# An antibody Fv against L-2-amino-thiazoline-4-carboxylic acid hydrolase

The binder covered two helical stretches and an adjoining loop on L-2-amino-thiazoline-4-carboxylic acid hydrolase from Pseudomonadota. Every structure and binding effect described here was predicted by computation rather than measured.

Target: MSTNDLEKQLARKERDWQSMIRITHDFFHAWRKSVKDKHGEAAAKEMELAFWENVGVGTGEMYLKRGGKPEDLEQIAFTMQRASDVMGETAHMNKDGKDVLVVHTACPWMDSFRAAGLPNQCGEGCDRWFQVAAQTISPKVRVVTESQLPRGGDTCTRRFTLIG

Starting Fv: VH: EVQLVESGGGVVQPGGSLRLSCAASGFTFSSYFMSWIRQAPGKGLEWVSGISDVYGVPYYRDSVKGRFTISRDNSRKTLYLQMNSLRAEDTAVYYCARALKPTGGRFSLGYWGQGTTVTVSS VL: DIVMTQTPLSLPVTPGEPASISCRSNQDLLDVSGNNLLEWYLQKPGQSPRLLIYKASKRASGVPDRFSGSGAGTDFTLRISRVEAEDVGVYYCMQPLYRPLTFGQGTKVDIK

Modelled complex:
């Protein structure tokens, strides 16, 4: 297999990956619209948050099932940053003493929420995912949102702290 | 109707082993967090172990960790507690419990069986 | 482990009068959704425990409205507005937020 053939295969895989990100967002927004159309916006918002809570529980339990340490802030934050990378979100980690920050500088959820007619409304569900995933791993791990892109911030920044 | 029926209790010497079972019916077994709780004679309630619904993640109190193994078989709708290296302090009635809800009350102990007695005597 | 402390441990009651039981935790029981995760159980003589109250103040299905729960953070109370003879047994508080799950010592409620 030539170098040119490998480069073409990589480009196709990258396009397929980008398509799967869009399809994933389309699935979520189609479902949310179905709830809104049948039961109204208040129900859609309630169910959106419940959706992200269930995703958060799954994230936290998979971390534990794979042998993740309940009080290792770096390992926990890394798991969530890797999940963000897989979803095409631009994120990195910073340490701040014993605390760990997960910082998003760009996020396709902003674009997909705008396209769904819900501009700047992605933040609450994202916060719920972070908070519930951390609580599922250990209630002693707390996540606080310090800034959000949809609220005019330069980043979405979440601080992981360990209490008691 | 939610039903939980424990079995497998008995008399055993220190260092021995027992396997408790909890047969479940009347609900979607695979959707709920399940727990074992014990009560020593004349004493209060003590949560022993639990197992999650999503990935079957086990949880133990420290005093039984390494000696007890919780498991579930969703196809048989049965919860298990394998108890090894039993000690006199493990003597208790053991209750099986189901969570109140699949979400929003996932760790609540909403439904309880009648219990099975384990006696560890020298 | 989270320590749950009940007071009193023994509570003689007269039918028709109110009763209350206190439960204190050594850690805040507030979850990420703003719920106070504190539960109350009753174990009647010779029976398995039964859930009475969850999320500090919500009655479980089939629980009479004479039972009410209140409190937040670390301090919680179960109240029985008019005690009945059938309310005899041991009452436990429990926190379902932290693993391991932990119970209070129990409060034995008896008729005088």
């Amino acid at each position: 297999m030539s170098t040119n053939d490998l480069e073409k295969q990589l480009a196709r895989k990258e396009r397929d990956w980008q398509s799967m990100i869009r399809i994933t967002h389309d699935f979520f927004h189609a479902w949310r619209k179905s709830v809104k159309d049948k039961h109204g916006e208040a129900a859609a918002k309630e169910m959106e948050l419940a959706f992200w809570e269930n995703v958060g529980v799954g994230t936290g339990e998979m971390y534990l099932k794979r042998g993740g340490k309940p009080e290792d802030l770096e390992q926990i934050a890394f798991t969530m940053q890797r999940a963000s990378d897989v979803m095409g979100e631009t994120a990195h980690m910073n340490k701040d003493g014993k605390d760990v920050l997960v910082v998003h500088t760009a996020c396709p959820w902003m674009d997909s929420f705008r396209a769904a007619g819900l501009p700047n409304q992605c933040g609450e569900g994202c916060d719920r995912w972070f908070q519930v995933a951390a609580q599922t791993i250990s209630p002693k791990v707390r996540v606080v949102t310090e800034s959000q892109l949809p609220r005019g911030g330069d980043t979405c920044t979440r601080r992981f702290t360990l209490i008691g | 109707e939610v039903q939980l029926v424990e079995s497998g209790g008995g008399v055993v010497q220190p260092g021995g082993s027992l396997r408790l079972s909890c047969a479940a019916s009347g609900f979607t077994f695979s959707s709920y967090f399940m727990s074992w709780i014990r009560q020593a004679p004349g004493k209060g309630l003590e949560w022993v172990s639990g197992i999650s619904d999503v990935y079957g993640v086990p949880y133990y109190r420290d005093s039984v960790k390494g000696r007890f193994t919780i498991s579930r078989d969703n196809s048989r709708k049965t919860l298990y507690l394998q108890m090894n290296s039993l000690r006199a302090e493990d003597t208790a009635v053991y209750y099986c419990a189901r969570a109140l809800k699949p979400t929003g009350g996932r760790f609540s102990l909403g439904y309880w069986g009648q219990g099975t007695t384990v006696t560890v005597s020298s | 482990d989270i320590v749950m402390t009940q007071t009193p441990l023994s509570l003689p009651v007269t039918p028709g009068e109110p009763a209350s039981i206190s439960c204190r935790s050594n850690q805040d029981l507030l979850d990420v959704s703003g719920n106070n995760l504190l539960e109350w159980y009753l174990q009647k003589p010779g029976q398995s425990p039964r859930l009475l109250i969850y999320k500090a103040s919500k009655r479980a299905s089939g629980v009479p409205d004479r039972f009410s729960g209140s409190g937040a953070g670390t301090d919680f109370t179960l109240r029985i507005s008019r005690v009945e003879a059938e309310d005899v047994g041991v009452y436990y508080c429990m926190q379902p937020l932290y693993r391991p799950l932990t119970f209070g010592q129990g409060t034995k409620v008896d008729i005088k």

Numbering is sequential along each chain and follows no antibody scheme. Each variant was built from and compared with the reference, the best design so far.

## CDR-H2 and CDR-L3

With glutamate in place of heavy-chain Tyr55 and threonine in place of light-chain Leu97, predicted binding got far worse. The tyrosine had lain across target Gly58, Glu61, Met62 and Lys65, and the leucine against Gln135 and Pro139. The variant could not be placed reliably, perhaps because it lost packing and brought an acid near Glu61.

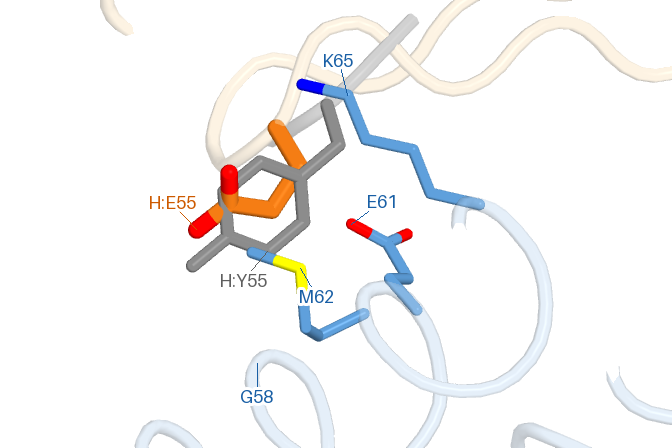
Glutamate (orange) in place of heavy-chain Tyr55 (gray), with target Gly58, Glu61, Met62 and Lys65 (blue). Dashes in these pictures mark polar contacts in a single prediction; only those that persist from model to model count as bonds in the text.

The short version for aspartate in place of heavy-chain Ser52, alanine in place of heavy-chain Tyr59 and glutamine in place of light-chain Arg99: likely much worse binding. Ser52 had hydrogen-bonded to target Glu61 and Arg99 to the target Thr136 backbone, while Tyr59 grazed target Leu64. No dependable structure emerged, though aspartate plausibly repelled Glu61.

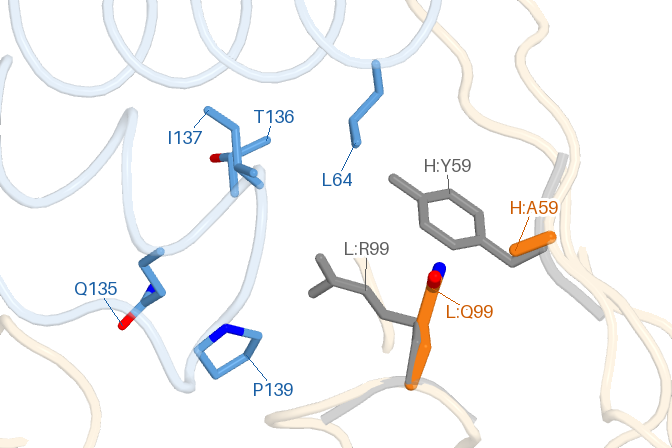
Glutamine in place of light-chain Arg99 and alanine in place of heavy-chain Tyr59, overlaid on the earlier pose near target Leu64 and Thr136.

With arginine in place of heavy-chain Val54 and threonine in place of light-chain Leu97, the Fv was modelled as a looser partner. Arginine traded valine's packing against target Glu61 for contact with Gly58 and a hydrogen bond to the Asn54 backbone. The shorter threonine lost target Pro139 and only brushed Gln135, which also lost its bond to the light-chain Val32 backbone.

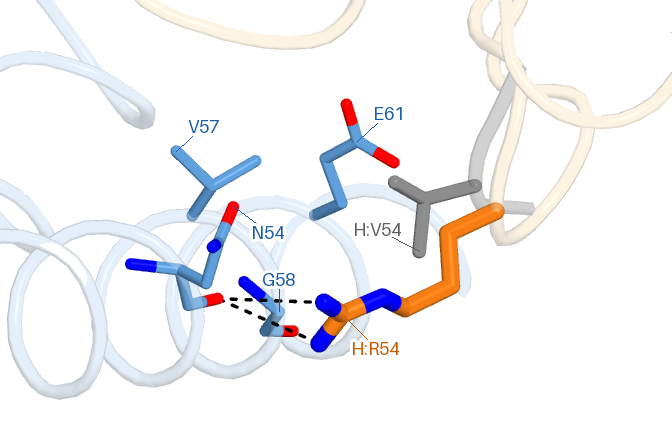
Arginine in place of heavy-chain Val54, with target Asn54, Val57, Gly58 and Glu61.

## CDR-H3 and the light-chain loops

Predicted consequence of aspartate in place of heavy-chain Arg106 and alanine in place of light-chain Asp31: greatly weakened binding. Arg106 had rested on target Val57, and Asp31 had skimmed target Gln135. The new arrangement was uncertain, but reversing a positive charge may have been costly beside a glutamate-bearing helix.

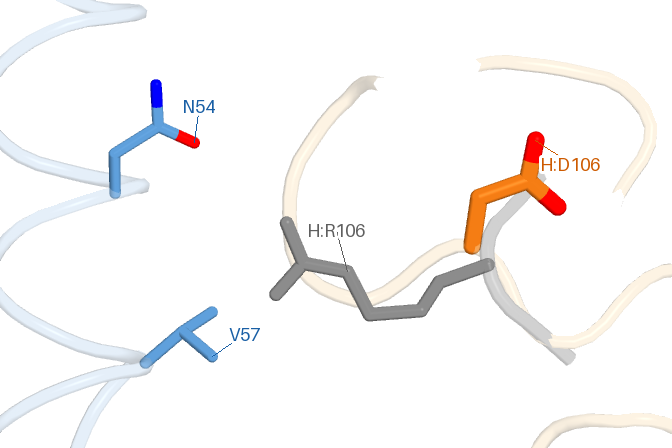
Aspartate in place of heavy-chain Arg106, with target Asn54 and Val57.

When it came to glycine in place of light-chain Val32 and leucine in place of light-chain Tyr98, computed binding got much worse. Valine had packed against target Gln131 and Gln135, while tyrosine covered Pro139 and hydrogen-bonded to Arg142. Losing the valine side chain or the ring could explain why no convincing complex formed.

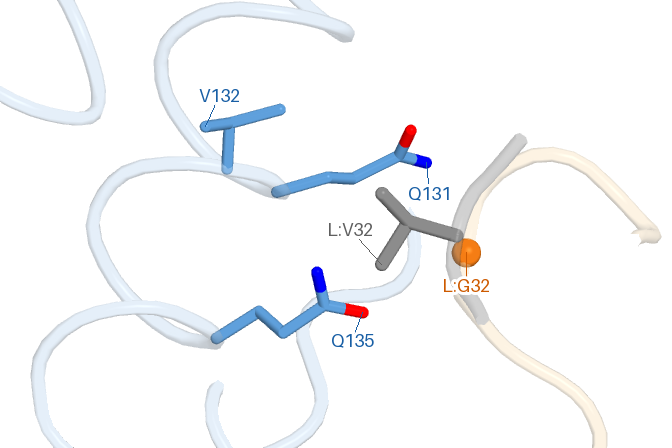
Glycine in place of light-chain Val32, overlaid on the earlier pose beside target Gln131, Val132 and Gln135.

In short, asparagine in place of heavy-chain Ser52, serine in place of light-chain Leu97 and isoleucine in place of light-chain Tyr98 likely meant far worse binding. These mutations altered a hydrogen-bond partner of target Glu61 and both residues covering target Pro139. Without a trustworthy pose, the cause stayed unresolved.

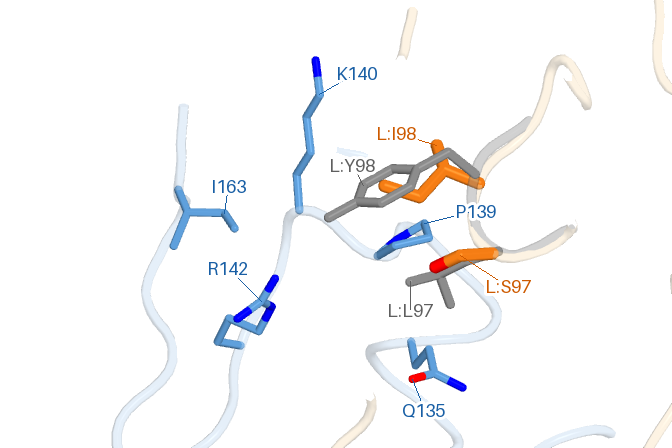
Serine and isoleucine in place of light-chain Leu97 and Tyr98, overlaid on the earlier pose near target Gln135, Pro139 and Arg142.

## Around target Glu61 and Pro139

With threonine in place of Val54, aspartate in place of Gly56 and glycine in place of Pro102, all heavy-chain mutations, the Fv became a tighter predicted partner. Threonine, shaped like valine but bearing a hydroxyl, kept the packing against target Glu61 and added a hydrogen bond. Heavy-chain Tyr59 also bonded to Glu61, although heavy-chain Val57 left target Leu64. The other two mutations made no steady contact but may have helped through loop shape. All three entered the new reference.

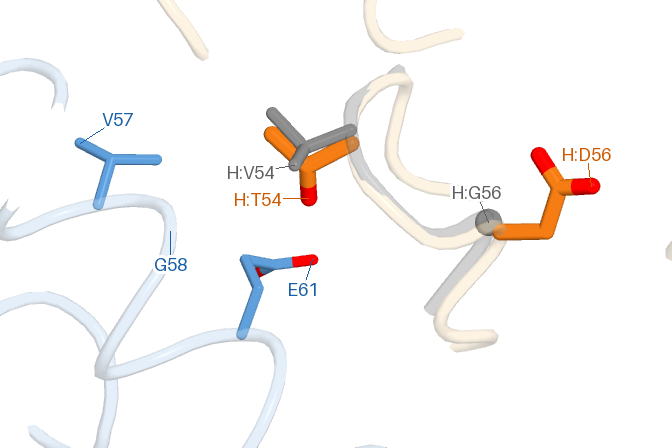
Threonine and aspartate in place of heavy-chain Val54 and Gly56, with target Val57, Gly58 and Glu61.

Expected consequence of lysine in place of Asp31, glycine in place of Ser33 and asparagine in place of Tyr98, all light-chain mutations: sharply weakened binding. Lysine formed a salt bridge with target Glu53, and asparagine bonded to Gln135. However, position 98 lost target Lys140, glycine only grazed Arg128, and the light-chain Val32 backbone bond disappeared, as did some heavy-chain packing. The new polar contacts apparently could not compensate.

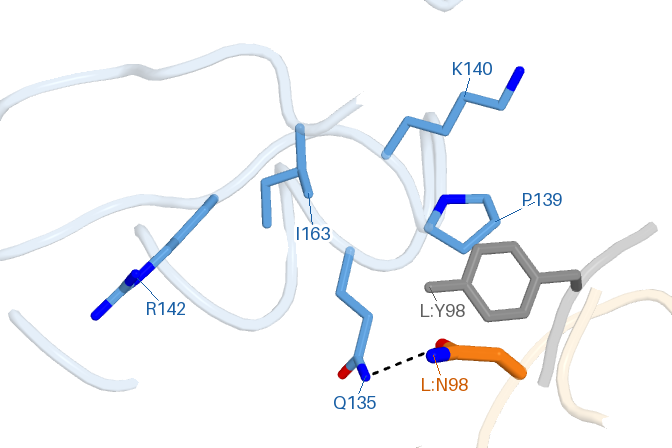
Asparagine in place of light-chain Tyr98, with target Gln135, Pro139 and Lys140.

As for isoleucine in place of heavy-chain Thr54 and lysine in place of light-chain Tyr98, predicted binding got far worse. Isoleucine, lacking a hydroxyl, left target Glu61 for target Val57, and heavy-chain Arg106 exchanged its Glu61 salt bridge for a hydrogen bond to target Asn54. Lysine kept target Pro139 but lost Lys140, possibly through charge repulsion.

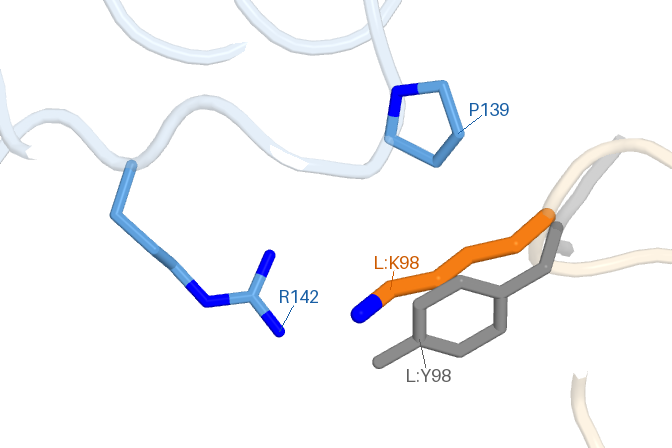
Lysine in place of light-chain Tyr98 near target Pro139 and Arg142, with the old binder overlaid on the new pose.

The short version for proline in place of heavy-chain Ser52 and threonine in place of heavy-chain Arg106: likely much worse binding. Proline could not supply serine's hydrogen bond to target Glu61, nor threonine arginine's salt bridge to it. That may be why the variant found no reliable position.

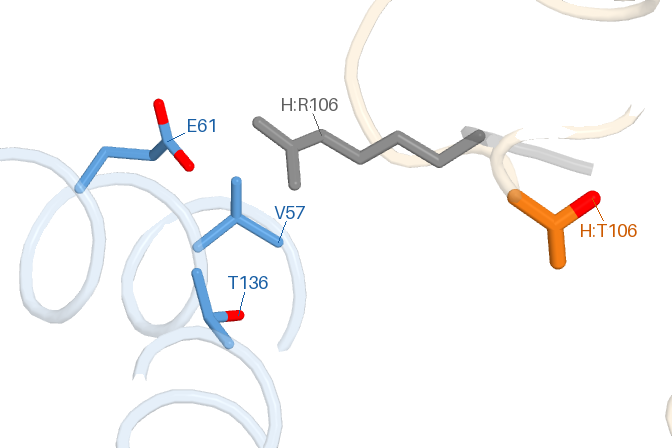
Threonine in place of heavy-chain Arg106, overlaid on the earlier pose near target Val57, Glu61 and Thr136.

Given glycine in place of both heavy-chain Ser52 and light-chain Ser33, the Fv was expected to be a looser partner. Target Glu61 lost side-chain hydrogen bonds from heavy-chain positions 52, 54 and 59, and new backbone bonds seemed a poor substitute. Light-chain position 33 lost its faint contact with target Glu53 and Arg128.

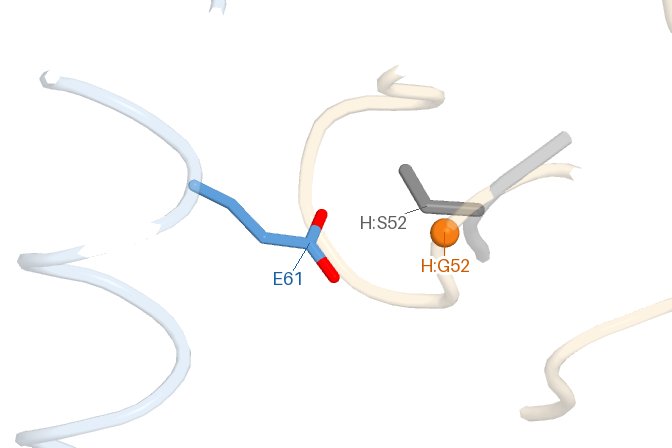
Glycine in place of heavy-chain Ser52, with target Glu61.

## CDR-L1 and CDR-L3

Predicted consequence of leucine in place of light-chain Ser33 and phenylalanine in place of light-chain Tyr98: strengthened binding. Leucine packed against target Glu53 and Arg128, presumably along their hydrocarbon stems, which serine had scarcely reached. Phenylalanine kept target Pro139 and Lys140, suggesting that tyrosine's hydroxyl was dispensable. Both mutations were carried forward, their separate contributions unknown.

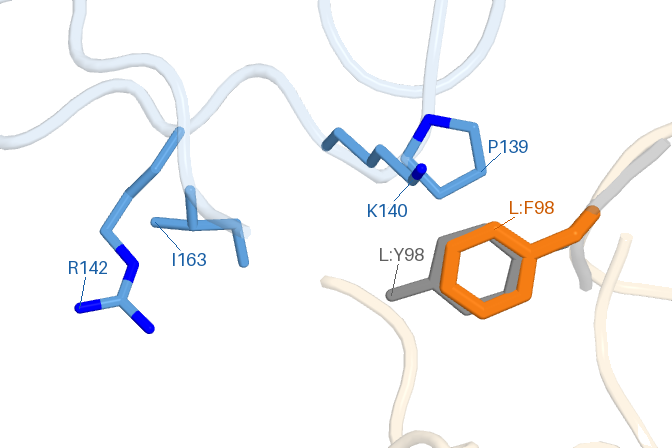
Phenylalanine in place of light-chain Tyr98, with target Pro139, Lys140 and Arg142.

With serine in place of Leu33, leucine in place of Asn35 and tyrosine in place of Phe98, all light-chain mutations, modelled binding got worse. Serine hydrogen-bonded to target Glu53 but gave up leucine's packing, and tyrosine held Pro139 without Lys140. Light-chain Arg99 lost its bond to the target Ile137 backbone. Position 35 had no steady contact before or after.

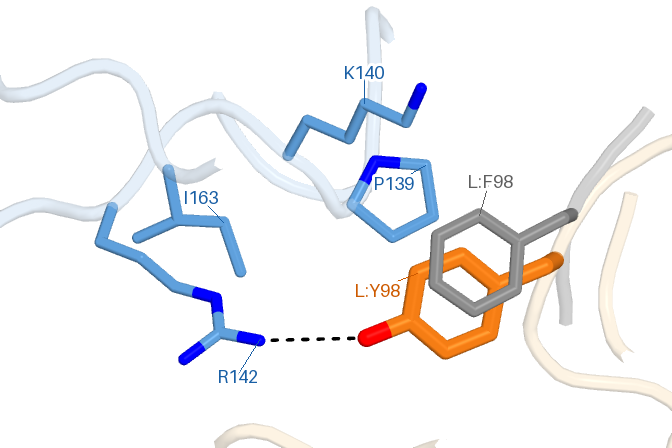
Tyrosine in place of light-chain Phe98, with target Pro139, Lys140 and Arg142.

In brief, leucine in place of heavy-chain Tyr55, glycine in place of light-chain Val32 and tyrosine in place of light-chain Leu97 likely meant worse binding. The new tyrosine bonded to target Arg142 and the Pro139 backbone. But position 55 stopped packing against target Gly58 and Lys65, and glycine shed valine's packing against Gln131, Val132 and Gln135. Lost packing apparently outweighed added hydrogen bonds.

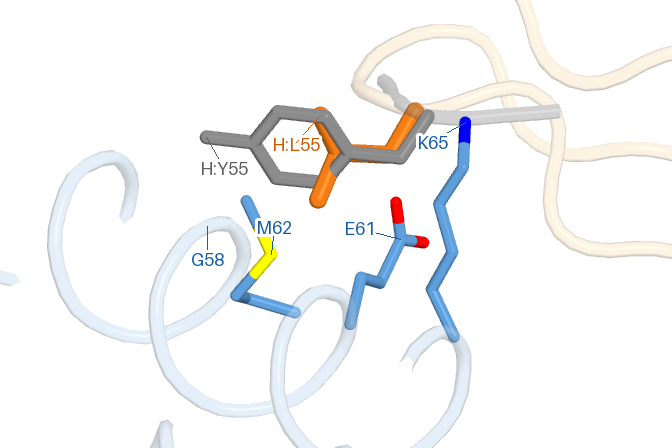
Leucine in place of heavy-chain Tyr55, with target Gly58, Glu61, Met62 and Lys65.

## The heavy-chain loops along the helices

With valine in place of heavy-chain Thr103 and proline in place of light-chain Leu101, the Fv was computed to be a tighter partner. Threonine had only brushed target Asn54 and Val57, whereas nonpolar valine settled against Glu53 and Val132, spanning both helices. Proline made no steady contact, though an indirect contribution remained possible. Both joined the reference.

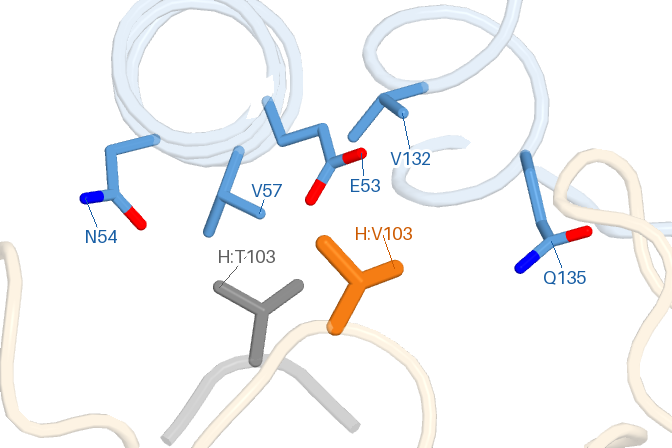
Valine in place of heavy-chain Thr103, with target Glu53, Asn54, Val57 and Val132.

Expected consequence of arginine in place of Thr54, glutamine in place of Tyr55 and serine in place of Arg106, all heavy-chain mutations: weakened binding. The new arginine reached to target Asn54, glutamine retained only a backbone bond to Lys65, and serine fell out of contact. Target Glu61 lost its salt bridge and its hydrogen bonds from heavy-chain positions 54 and 59.

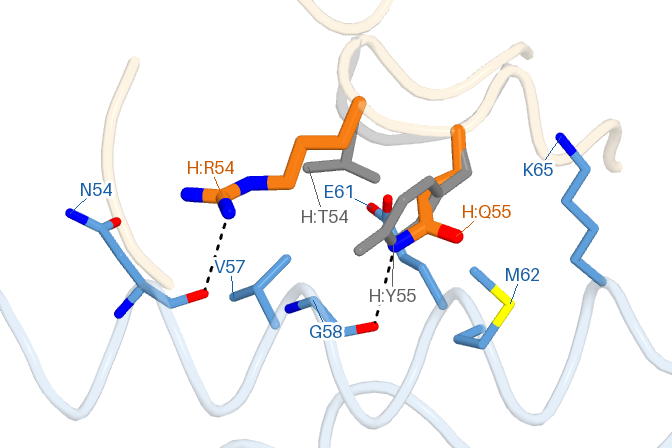
Arginine and glutamine in place of heavy-chain Thr54 and Tyr55, with target Asn54, Glu61 and Lys65.

When it came to aspartate in place of heavy-chain Ser52 and proline in place of heavy-chain Tyr55, predicted binding got far worse. Aspartate replaced a hydrogen bond to target Glu61 with a like charge, and heavy-chain Thr54 lost its bond there too. Proline kept target Glu61 and Met62 but lost Gly58 and Lys65. A new salt bridge from heavy-chain Asp56 to Lys65 evidently fell short.

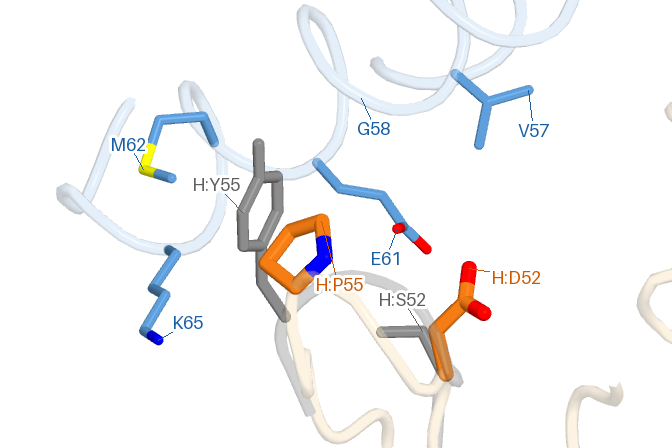
Aspartate and proline in place of heavy-chain Ser52 and Tyr55, with target Gly58, Glu61, Met62 and Lys65.

## The whole interface

The best design carried heavy-chain Thr54, Asp56, Gly102 and Val103 with light-chain Leu33, Phe98 and Pro101. It was predicted to bind far better than the start, through a confidently modelled interface.

Final Fv: VH: EVQLVESGGGVVQPGGSLRLSCAASGFTFSSYFMSWIRQAPGKGLEWVSGISDTYDVPYYRDSVKGRFTISRDNSRKTLYLQMNSLRAEDTAVYYCARALKGVGGRFSLGYWGQGTTVTVSS VL: DIVMTQTPLSLPVTPGEPASISCRSNQDLLDVLGNNLLEWYLQKPGQSPRLLIYKASKRASGVPDRFSGSGAGTDFTLRISRVEAEDVGVYYCMQPLFRPPTFGQGTKVDIK

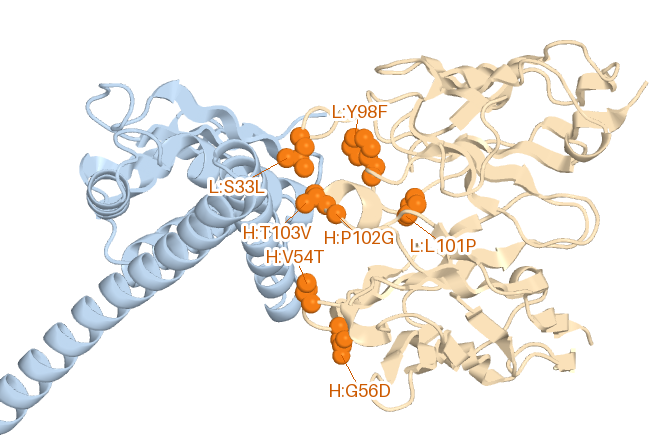
The final complex, with the target pale blue, the binder pale orange and side chains that differ from the start as orange spheres.

The predictions favored surrounding target Glu61 with hydroxyls from heavy-chain Ser52, Thr54 and Tyr59 and a positive charge from Arg106, with the heavy-chain Tyr55 ring lying along the helix. Elsewhere they favored nonpolar side chains: heavy-chain Val103 and light-chain Leu33 around target Glu53, light-chain Val32 against target Gln131 and Gln135, and light-chain Leu97 and aromatic Phe98 over target Pro139. Light-chain Arg99 added hydrogen bonds to the target backbone.

They disfavored acids at heavy-chain positions 52, 55 and 106, larger side chains at heavy-chain 54, glycine at light-chain 32 or 33, and loss of the ring at heavy-chain 55 or light-chain 98. Because mutations always came in groups, each of these preferences remained an inference.